Student: The target is a TnsA endonuclease N-terminal domain-containing protein from Rhizobiaceae.

Target sequence: MDVDDKVVAWCCRPYGLDDVLLDIGWKGPPPDFLATYADGRDVYLHAVEDEGDPEVTEAAACRRIWHRFVTASDIRSGHRLQNAKDLLRYSGYRTPLGDRIRLLAALEQEGSATVAECLSVFREVNPMAGLSSLILHRFVTVDLDAELLAPHTEVRIFRK

Starting minibinder: GPDWRDVNFASLYRLPFGDGPMSRAELERALAEFREELRKAGDEESFRYILRKFIADLEARLR

Here is the predicted structure of the unmutated complex.
């Protein structure tokens, strides 16, 4: 991710691509945002479920209009990156065997537990460091994509 | 309480070589670690019970 990709302004529900979309027969929704980047470019950000149609972006470019599709996967990748960064803060921590047993036994008994509940189980190390290390080393798992990690995030034993 | 027969021992240990069987030396090291945890455990009755179950499993594997 480059510093040059910073967005400095937004316009919601832009209409500047209507003619392009009509010309190519685009059947999906119109773009959600017109974003202005730090270098002064105005780019239409076009939300789609799976994959866009490169013909839309090319047709926009013929009119000197910057356009990019944004998928649900792109949005979840942003959460995944931030969550991974937060966990990696603790990558050097080693969870002692006792605390590993305490957490894994509790999860086996309950099926799952929230992050907040998991933190209460640790006796020997900083609970957030201990839990983060166990997630990174695949003893337990959380959904890294759907939202930013929070006290109510569900934790489960990692199953291969 | 839950049936501890289903507790996955491999979930508690991740060996440097992935999911392969533990060597005798690795089993002996694990047994020593579990015994140390049992010595350190105070009045945590459920925790001590779990430790004894794993110790018995490790002892059986070493026979």
């Amino acid at each position: 991710m480059d510093v040059d990709d910073k967005v400095v302004a937004w316009c919601c529900r832009p209409y500047g691509l209507d003619d392009v979309l009509l010309d190519i027969g685009w059947k999906g929704p119109p773009p959600d945002f017109l974003a202005t980047y730090a270098d002064g470019r105005d780019v239409y950000l076009h939300a789609v479920e799976d994959e866009g149609d490169p013909e839309v972006t090319e047709a926009a470019a013929c009119r000197r209009i910057w356009h990019r599709f944004v998928t649900a996967s792109d949005i979840r990748s942003g959460h995944r990156l931030q969550n991974a960064k937060d966990l990696l803060r603790y990558s050097g921590y080693r969870t002692p065997l006792g605390d590993r047993i305490r957490l894994l036994a509790a999860l086996e008994q309950e099926g799952s537990a929230t992050v907040a509940e998991c933190l209460s189980v640790f006796r020997e190390v900083n609970p957030m460091a201990g839990l983060s290390s166990l997630i990174l080393h695949r003893f337990v798992t959380v959904d890294l994509d759907a939202e930013l990690l929070a006290p109510h995030t569900e934790v489960r034993i990692f199953r291969k | 309480g839950p049936d501890w027969r289903d507790v996955n021992f491999a979930s508690l240990y991740r060996l440097p070589f992935g999911d392969g069987p533990m060597s005798r030396a690795e089993l002996e090291r694990a047994l020593a670690e579990f015994r140390e945890e049992l010595r350190k455990a105070g009045d945590e009755e459920s925790f001590r019970y779990i430790l004894r179950k794993f110790i018995a499993d490790l002892e059986a594997r070493l026979r």

Tutor: All structures and binding effects here are predicted from modelled interfaces, not measured.

Student: The binder's loop residue Glu44 forms a salt bridge with the target's Arg102. Could threonine in its place boost binding?

Tutor: No, predicted binding falls sharply, and no reliable pose emerges. Threonine is short and uncharged, so the lost bridge is the likely cause.

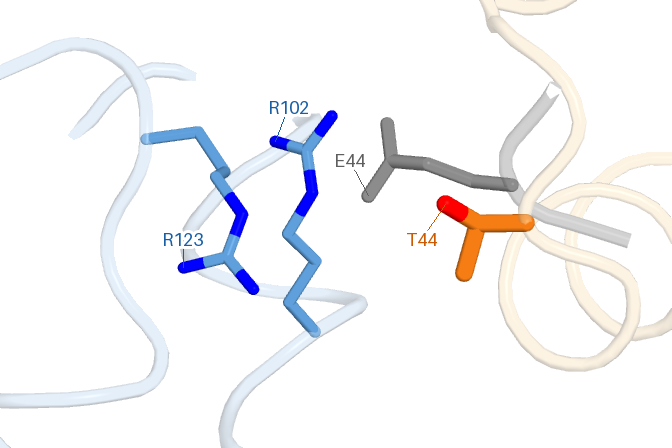
Threonine replacing Glu44, overlaid on the earlier pose near Arg102 and Arg123, with the old side chain gray, the new orange and target residues blue. Throughout, dashed lines are the polar contacts of just the one model drawn; the text counts only contacts that most of the models share.

Student: Glu33, in the binder's second helix, grazes the target's Leu97. Suppose threonine replaces it?

Tutor: Binding would be expected to weaken, and the pose becomes uncertain. So faint a contact explains little, though threonine's branched side chain may suit the helix poorly.

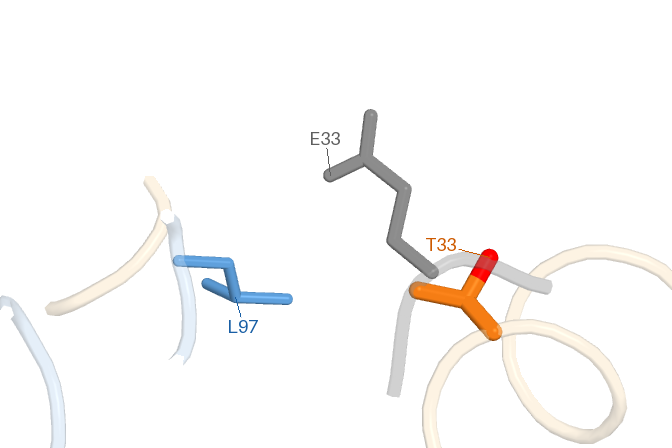
Threonine replacing Glu33, near the target's Leu97.

Student: Loop residue Trp4 rests on the target's Ala105, while Arg39 makes no lasting contact. True or false: with phenylalanine in place of Trp4 and alanine in place of Arg39, binding weakens.

Tutor: False; predicted binding improves, making this the baseline. The binder shifts, and Phe4 meets the target's Arg102 and Ala105. Binder Ser11 gains target Glu108, while binder Pro16 touches target Leu104 and forms a backbone hydrogen bond to target Arg100. The smaller ring may seat better, but either mutation could contribute.

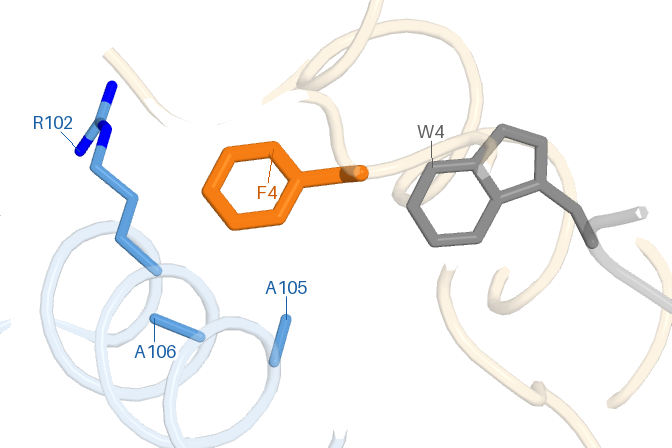
Phenylalanine replacing Trp4, overlaid in the new pose near the target's Arg102, Ala105 and Ala106.

Student: Loop residue Val7 touches the target's Ala105, Glu108 and Gln109. Could serine there, with aspartate in place of Glu33, strengthen binding?

Tutor: No, the pair is predicted to reduce binding. Asp33 still grazes the target's Leu97, but the pose moves, Ser7 has no stable partner, and binder Ser11 loses target Glu108. Removing valine's nonpolar bulk may loosen this edge.

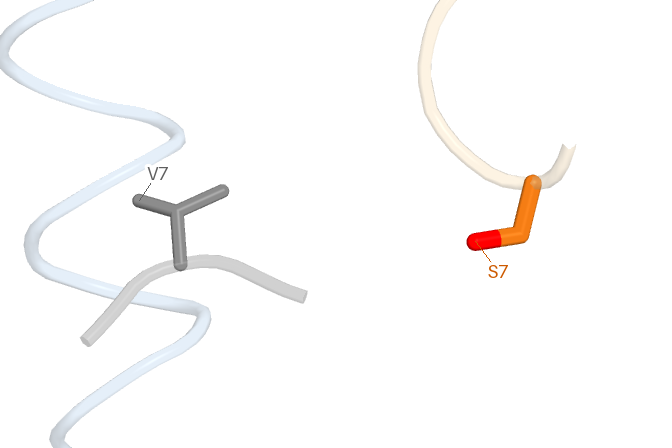
Serine replacing Val7, with the old binder overlaid on the new pose.

Student: Loop residue Pro2 touches the target's Ala106, and Phe34, in the second helix, lies against its Leu97 and Ile101. Suppose we put glutamine in place of Pro2 and tryptophan in place of Phe34?

Tutor: Modelled binding weakens greatly, with no dependable pose. Tryptophan may crowd that hydrophobic patch, though losing proline could also matter.

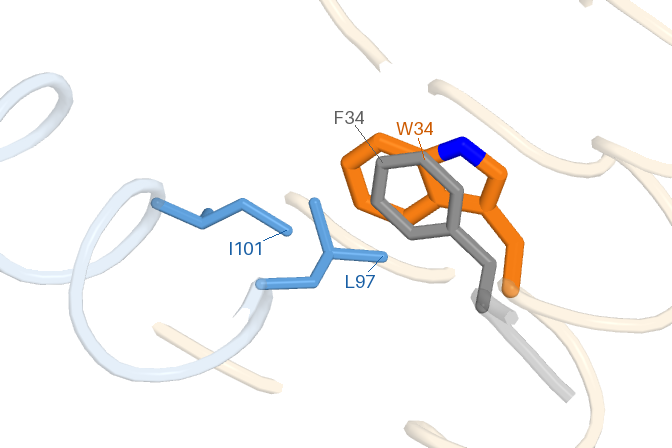
Tryptophan replacing Phe34, near the target's Leu97 and Ile101.

Student: Phe47, in the third helix, covers the target's Gly98, Ile101 and Arg102. True or false: tryptophan there, with alanine in place of the salt-bridging Glu44, binds less well than the baseline.

Tutor: True, far less well by prediction, and the pose is unresolved. Losing Glu44's charge may suffice, so tryptophan's share is unknown.

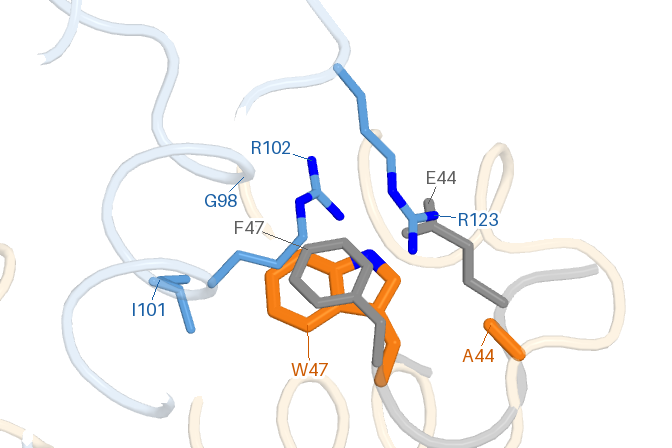
Tryptophan replacing Phe47 and alanine replacing Glu44, near the target's Gly98, Ile101, Arg102 and Arg123.

Student: Leu15, in the first helix, touches the target's Ile157. Could isoleucine in its place improve binding?

Tutor: No, computed binding drops. Ile15 reaches the target's Leu104, Phe139 and Phe158, but binder Phe4 loses target Arg102 and binder Ser11 loses target Glu108. Branching near the backbone may disturb how this helix sits.

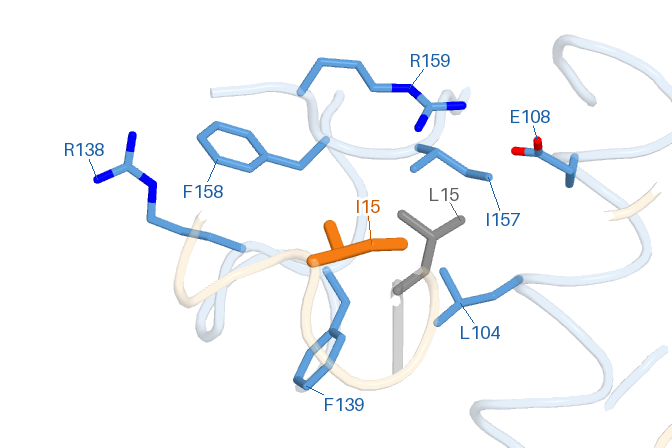
Isoleucine replacing Leu15, near the target's Leu104, Phe139, Ile157 and Phe158.

Student: Suppose we put alanine in place of Leu15, and serine in place of Ala30, which has no regular target contact?

Tutor: Binding would be expected to improve, and both mutations join the baseline. Ala15 touches the target's Leu104, binder Leu12 gains target Glu108, and binder Ser11 makes a backbone hydrogen bond to target Arg159. A small side chain may let the helix settle closer, although Ser30, still off the interface, could help indirectly.

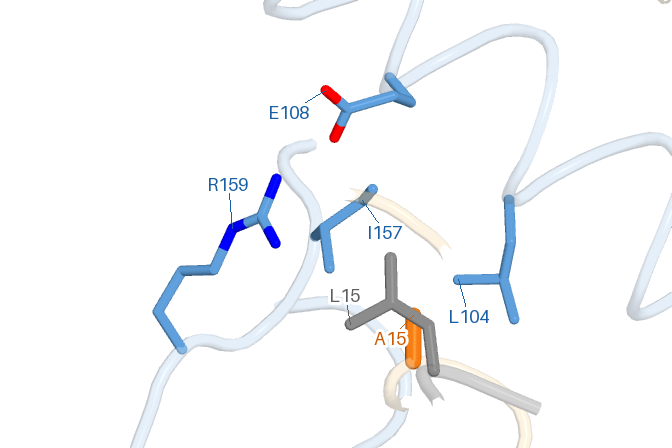
Alanine replacing Leu15, near the target's Leu104, Glu108, Ile157 and Arg159.

Student: Loop residue Asn8 brushes the target's Glu108, and Phe17, in the first helix, brushes its Phe139 and Lys160. True or false: histidine in place of Asn8 and isoleucine in place of Phe17 weaken binding.

Tutor: True, predicted binding drops steeply, with no trustworthy pose. Such light contacts don't explain the loss.

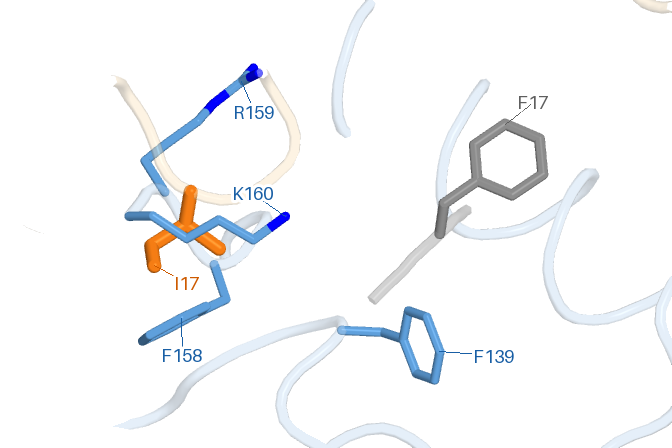
Isoleucine replacing Phe17, overlaid on the earlier pose near the target's Phe139 and Lys160.

Student: Loop residue Asp3 skims the target's Gln109. Glu37, in the second helix, touches the target's Leu97 and sits near its similarly charged Glu124. Could threonine in place of Asp3 and isoleucine in place of Glu37 help?

Tutor: No, modelled binding suffers badly, and no clear pose forms. Any relief from charge repulsion seems outweighed, perhaps by isoleucine's awkward shape here.

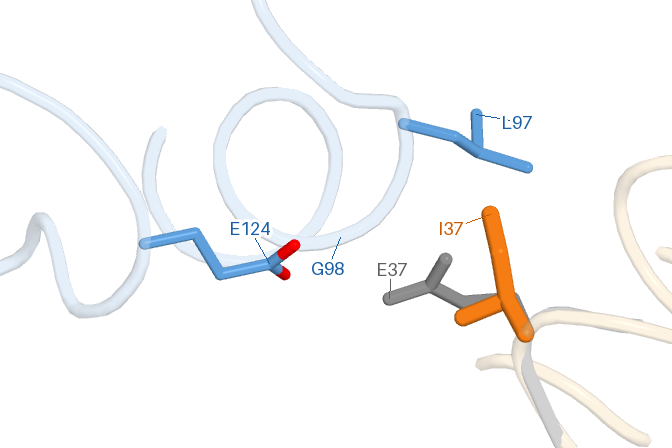
Isoleucine replacing Glu37, overlaid on the earlier pose near the target's Leu97, Gly98 and Glu124.

Student: Suppose we put isoleucine in place of Val7, on the target's Ala105, Glu108 and Gln109, and leucine in place of Phe47, on its Gly98, Ile101 and Arg102?

Tutor: Predicted binding would be much weaker, with the pose in doubt. Both swaps stay hydrophobic, which suggests shape matters.

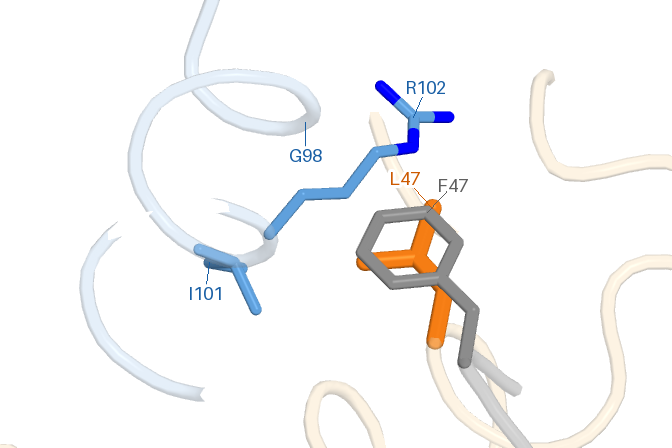
Leucine replacing Phe47, near the target's Gly98, Ile101 and Arg102.

Student: True or false: leucine in place of Phe47, by itself, weakens binding.

Tutor: True, the predicted loss is large, again without a reliable pose. This mutation is enough alone. The target's Gly98 has no side chain, leaving a surface that a flat ring probably covers better.

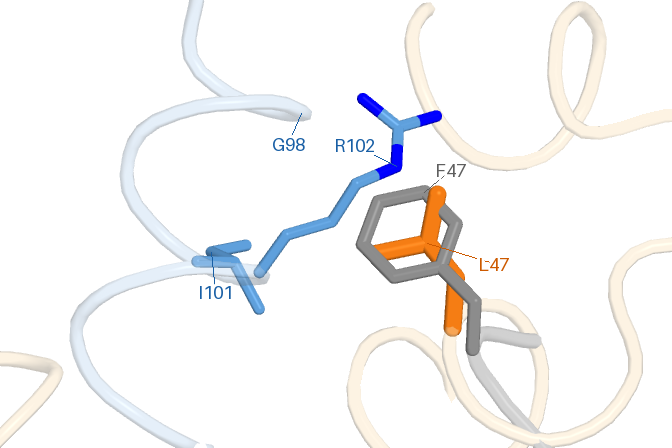
Leucine alone replacing Phe47, beside the target's Gly98, Ile101 and Arg102.

Student: Could leucine in place of Phe47, with aspartate in place of Glu33 beside the target's Leu97, beat the baseline?

Tutor: No, predicted binding is far weaker. In a shifted pose, Leu47 keeps only the target's Ile101, which binder Ile50 and Leu51 now also touch. Binder Leu12 loses target Ala105 and Glu108. The new packing apparently cannot replace the ring.

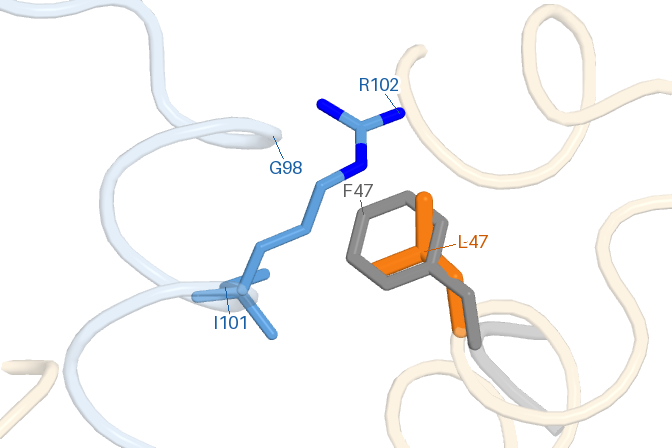
Leucine replacing Phe47 in the double mutant, near the target's Gly98, Ile101 and Arg102.

Student: Phe4 touches the target's Arg102 and Ala105, while the terminal Arg63 has no steady partner. Suppose we put tryptophan in place of Phe4 and alanine in place of Arg63?

Tutor: Binding would be expected to weaken considerably. Trp4 adds the target's Ala106 and a hydrogen bond to its Gln109, while binder Ser11 loses target Arg159. The contacts hardly explain this, but both comparisons at position 4 lean toward phenylalanine, each alongside another mutation.

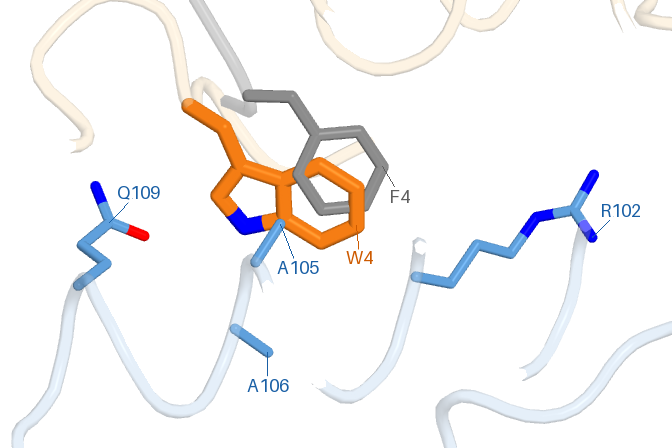
Tryptophan replacing Phe4, near the target's Arg102, Ala105, Ala106 and Gln109.

Student: Phe54, in the third helix, leans on the target's Ile101. True or false: valine in its place weakens binding.

Tutor: True, and the predicted drop is large. Val54 makes no lasting target contact, and the binder shifts: its Pro16 and Phe17 meet target Arg138, while its Leu12 leaves target Ala105 and Glu108. Valine is probably too short to complete the hydrophobic cluster.

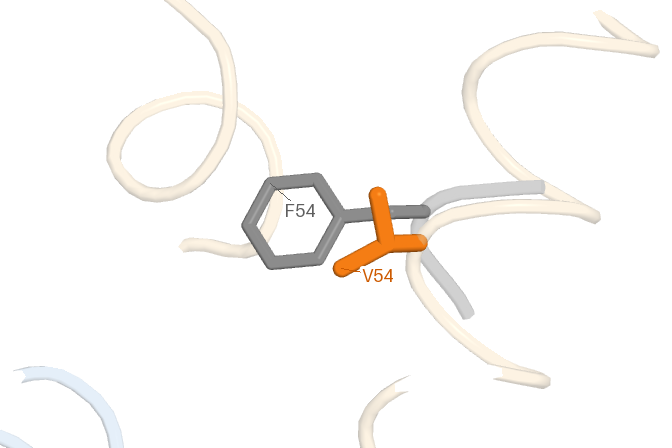
Valine replacing Phe54, with the old binder overlaid on the new pose.

Student: Loop residue Asp6 grazes the target's Gln109, and Leu12, in the first helix, rests on its Leu104, Ala105 and Glu108. Could leucine in place of Asp6 and phenylalanine in place of Leu12 boost binding?

Tutor: No, computed binding declines. Both keep their partners, and binder Glu33 gains a salt bridge to target Arg100. However, binder Val7, Ser11 and Phe54 lose target Glu108, Arg159 and Ile101, respectively. The larger ring may push its neighbours away.

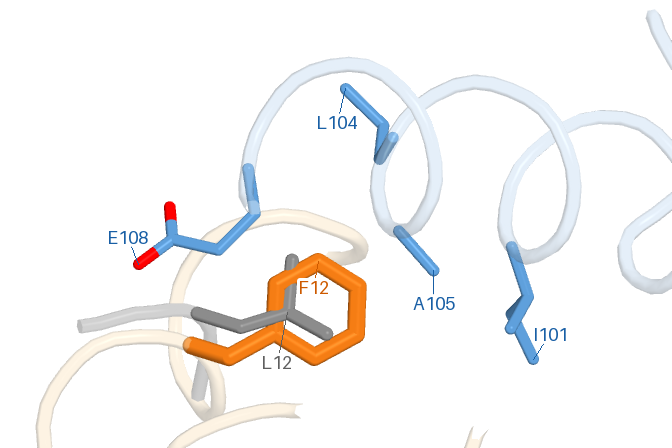
Phenylalanine replacing Leu12, near the target's Ile101, Leu104, Ala105 and Glu108.

Student: Phe34 and Phe47 both touch the target's Ile101. Suppose we put tyrosine in place of Phe34 and glutamate in place of Phe47?

Tutor: Modelled binding falls a long way, with no credible pose. Glutamate puts charge against a largely nonpolar patch, which could outweigh any attraction to the target's Arg102. Tyrosine's own effect is unclear.

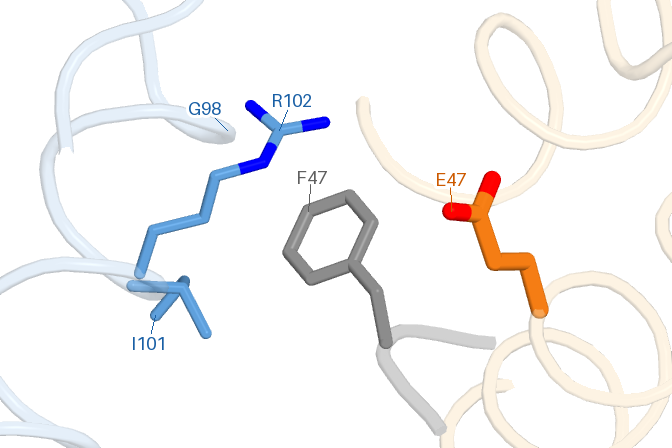
Glutamate replacing Phe47, overlaid on the earlier pose near the target's Gly98, Ile101 and Arg102.

Student: Pro16, in the first helix, touches the target's Ile101 and Leu104, and its backbone hydrogen-bonds to the target's Arg100. True or false: asparagine in its place weakens binding.

Tutor: False; it is predicted to bind better and becomes the baseline. Asn16 keeps the packing and hydrogen-bonds to target Arg100. Binder Ala15 gains target Ile157, though binder Ser11 loses target Arg159. The amide probably suits arginine, and removing proline may relax the helix.

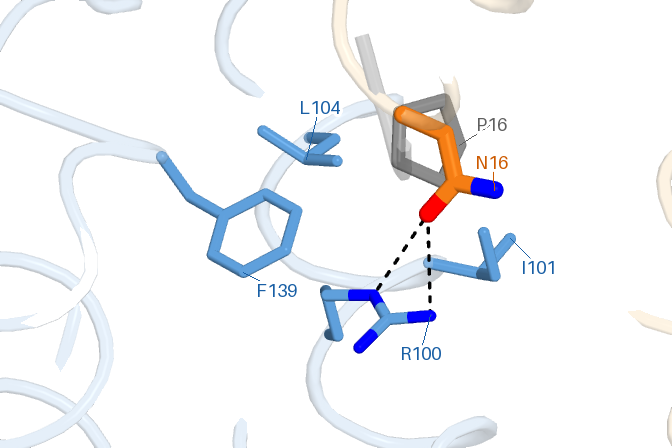
Asparagine replacing Pro16, near the target's Arg100, Ile101, Leu104 and Phe139.

Student: Asp3's backbone now hydrogen-bonds to the target's Gln109. Glu37 touches the target's Leu97 and Gly98, hydrogen-bonding to the latter's backbone. Could glutamine in place of Asp3 and histidine in place of Glu37 strengthen binding?

Tutor: No, predicted binding stays about level, so the baseline stands. Those contacts all survive, and removing the like charge near the target's Glu124 brings no evident gain. Neither position appears to require an acid.

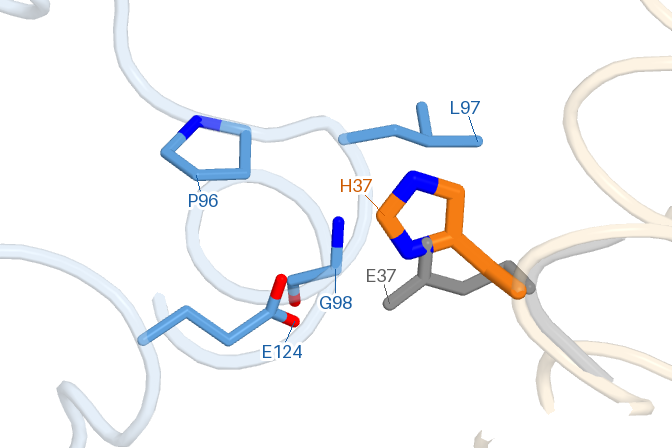
Histidine replacing Glu37, near the target's Leu97, Gly98 and Glu124.

Student: Which design comes out best?

Tutor: The one carrying Phe4, Ala15, Asn16, Ser30 and Ala39. It has a confidently modelled interface and far better predicted binding than the start.

Its sequence: GPDFRDVNFASLYRANFGDGPMSRAELERSLAEFREELAKAGDEESFRYILRKFIADLEARLR

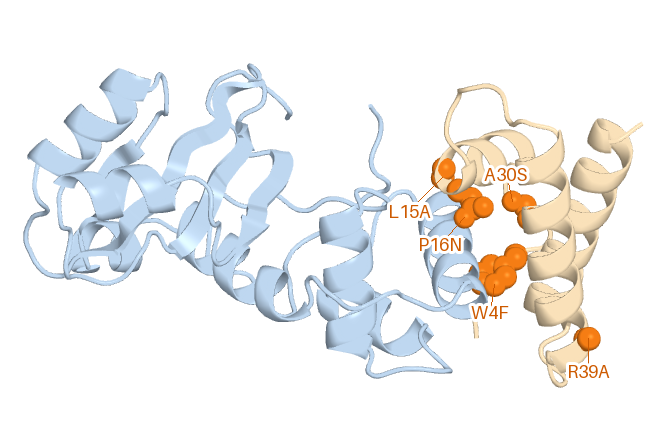
The final complex, with the target pale blue, the binder pale orange and side chains that differ from the start as orange spheres.

Student: What does this target want from a binder?

Tutor: The predictions favor well-fitted hydrophobic packing along the target helix from Leu97 to Gln109. Binder Phe34, Phe47 and Phe54 surround target Ile101, with the clearest evidence for keeping the rings at 47 and 54. Binder Phe4, Val7, Leu12 and a small Ala15 cover the stretch from target Leu104 to Glu108, though these preferences come mostly from paired mutations.

Around that core, they favor binder Glu44 bridging target Arg102 and Arg123, and binder Asn16 hydrogen-bonding to target Arg100. Binder Lys40 pairs with target Glu124 but is untested, and position 37 appears to accept glutamate or histidine.

They argue against removing the charge at binder position 44, shrinking Phe47 or Phe54, placing isoleucine at 15 or threonine at 33 and, more tentatively, adding bulk at 4, 12 or 34.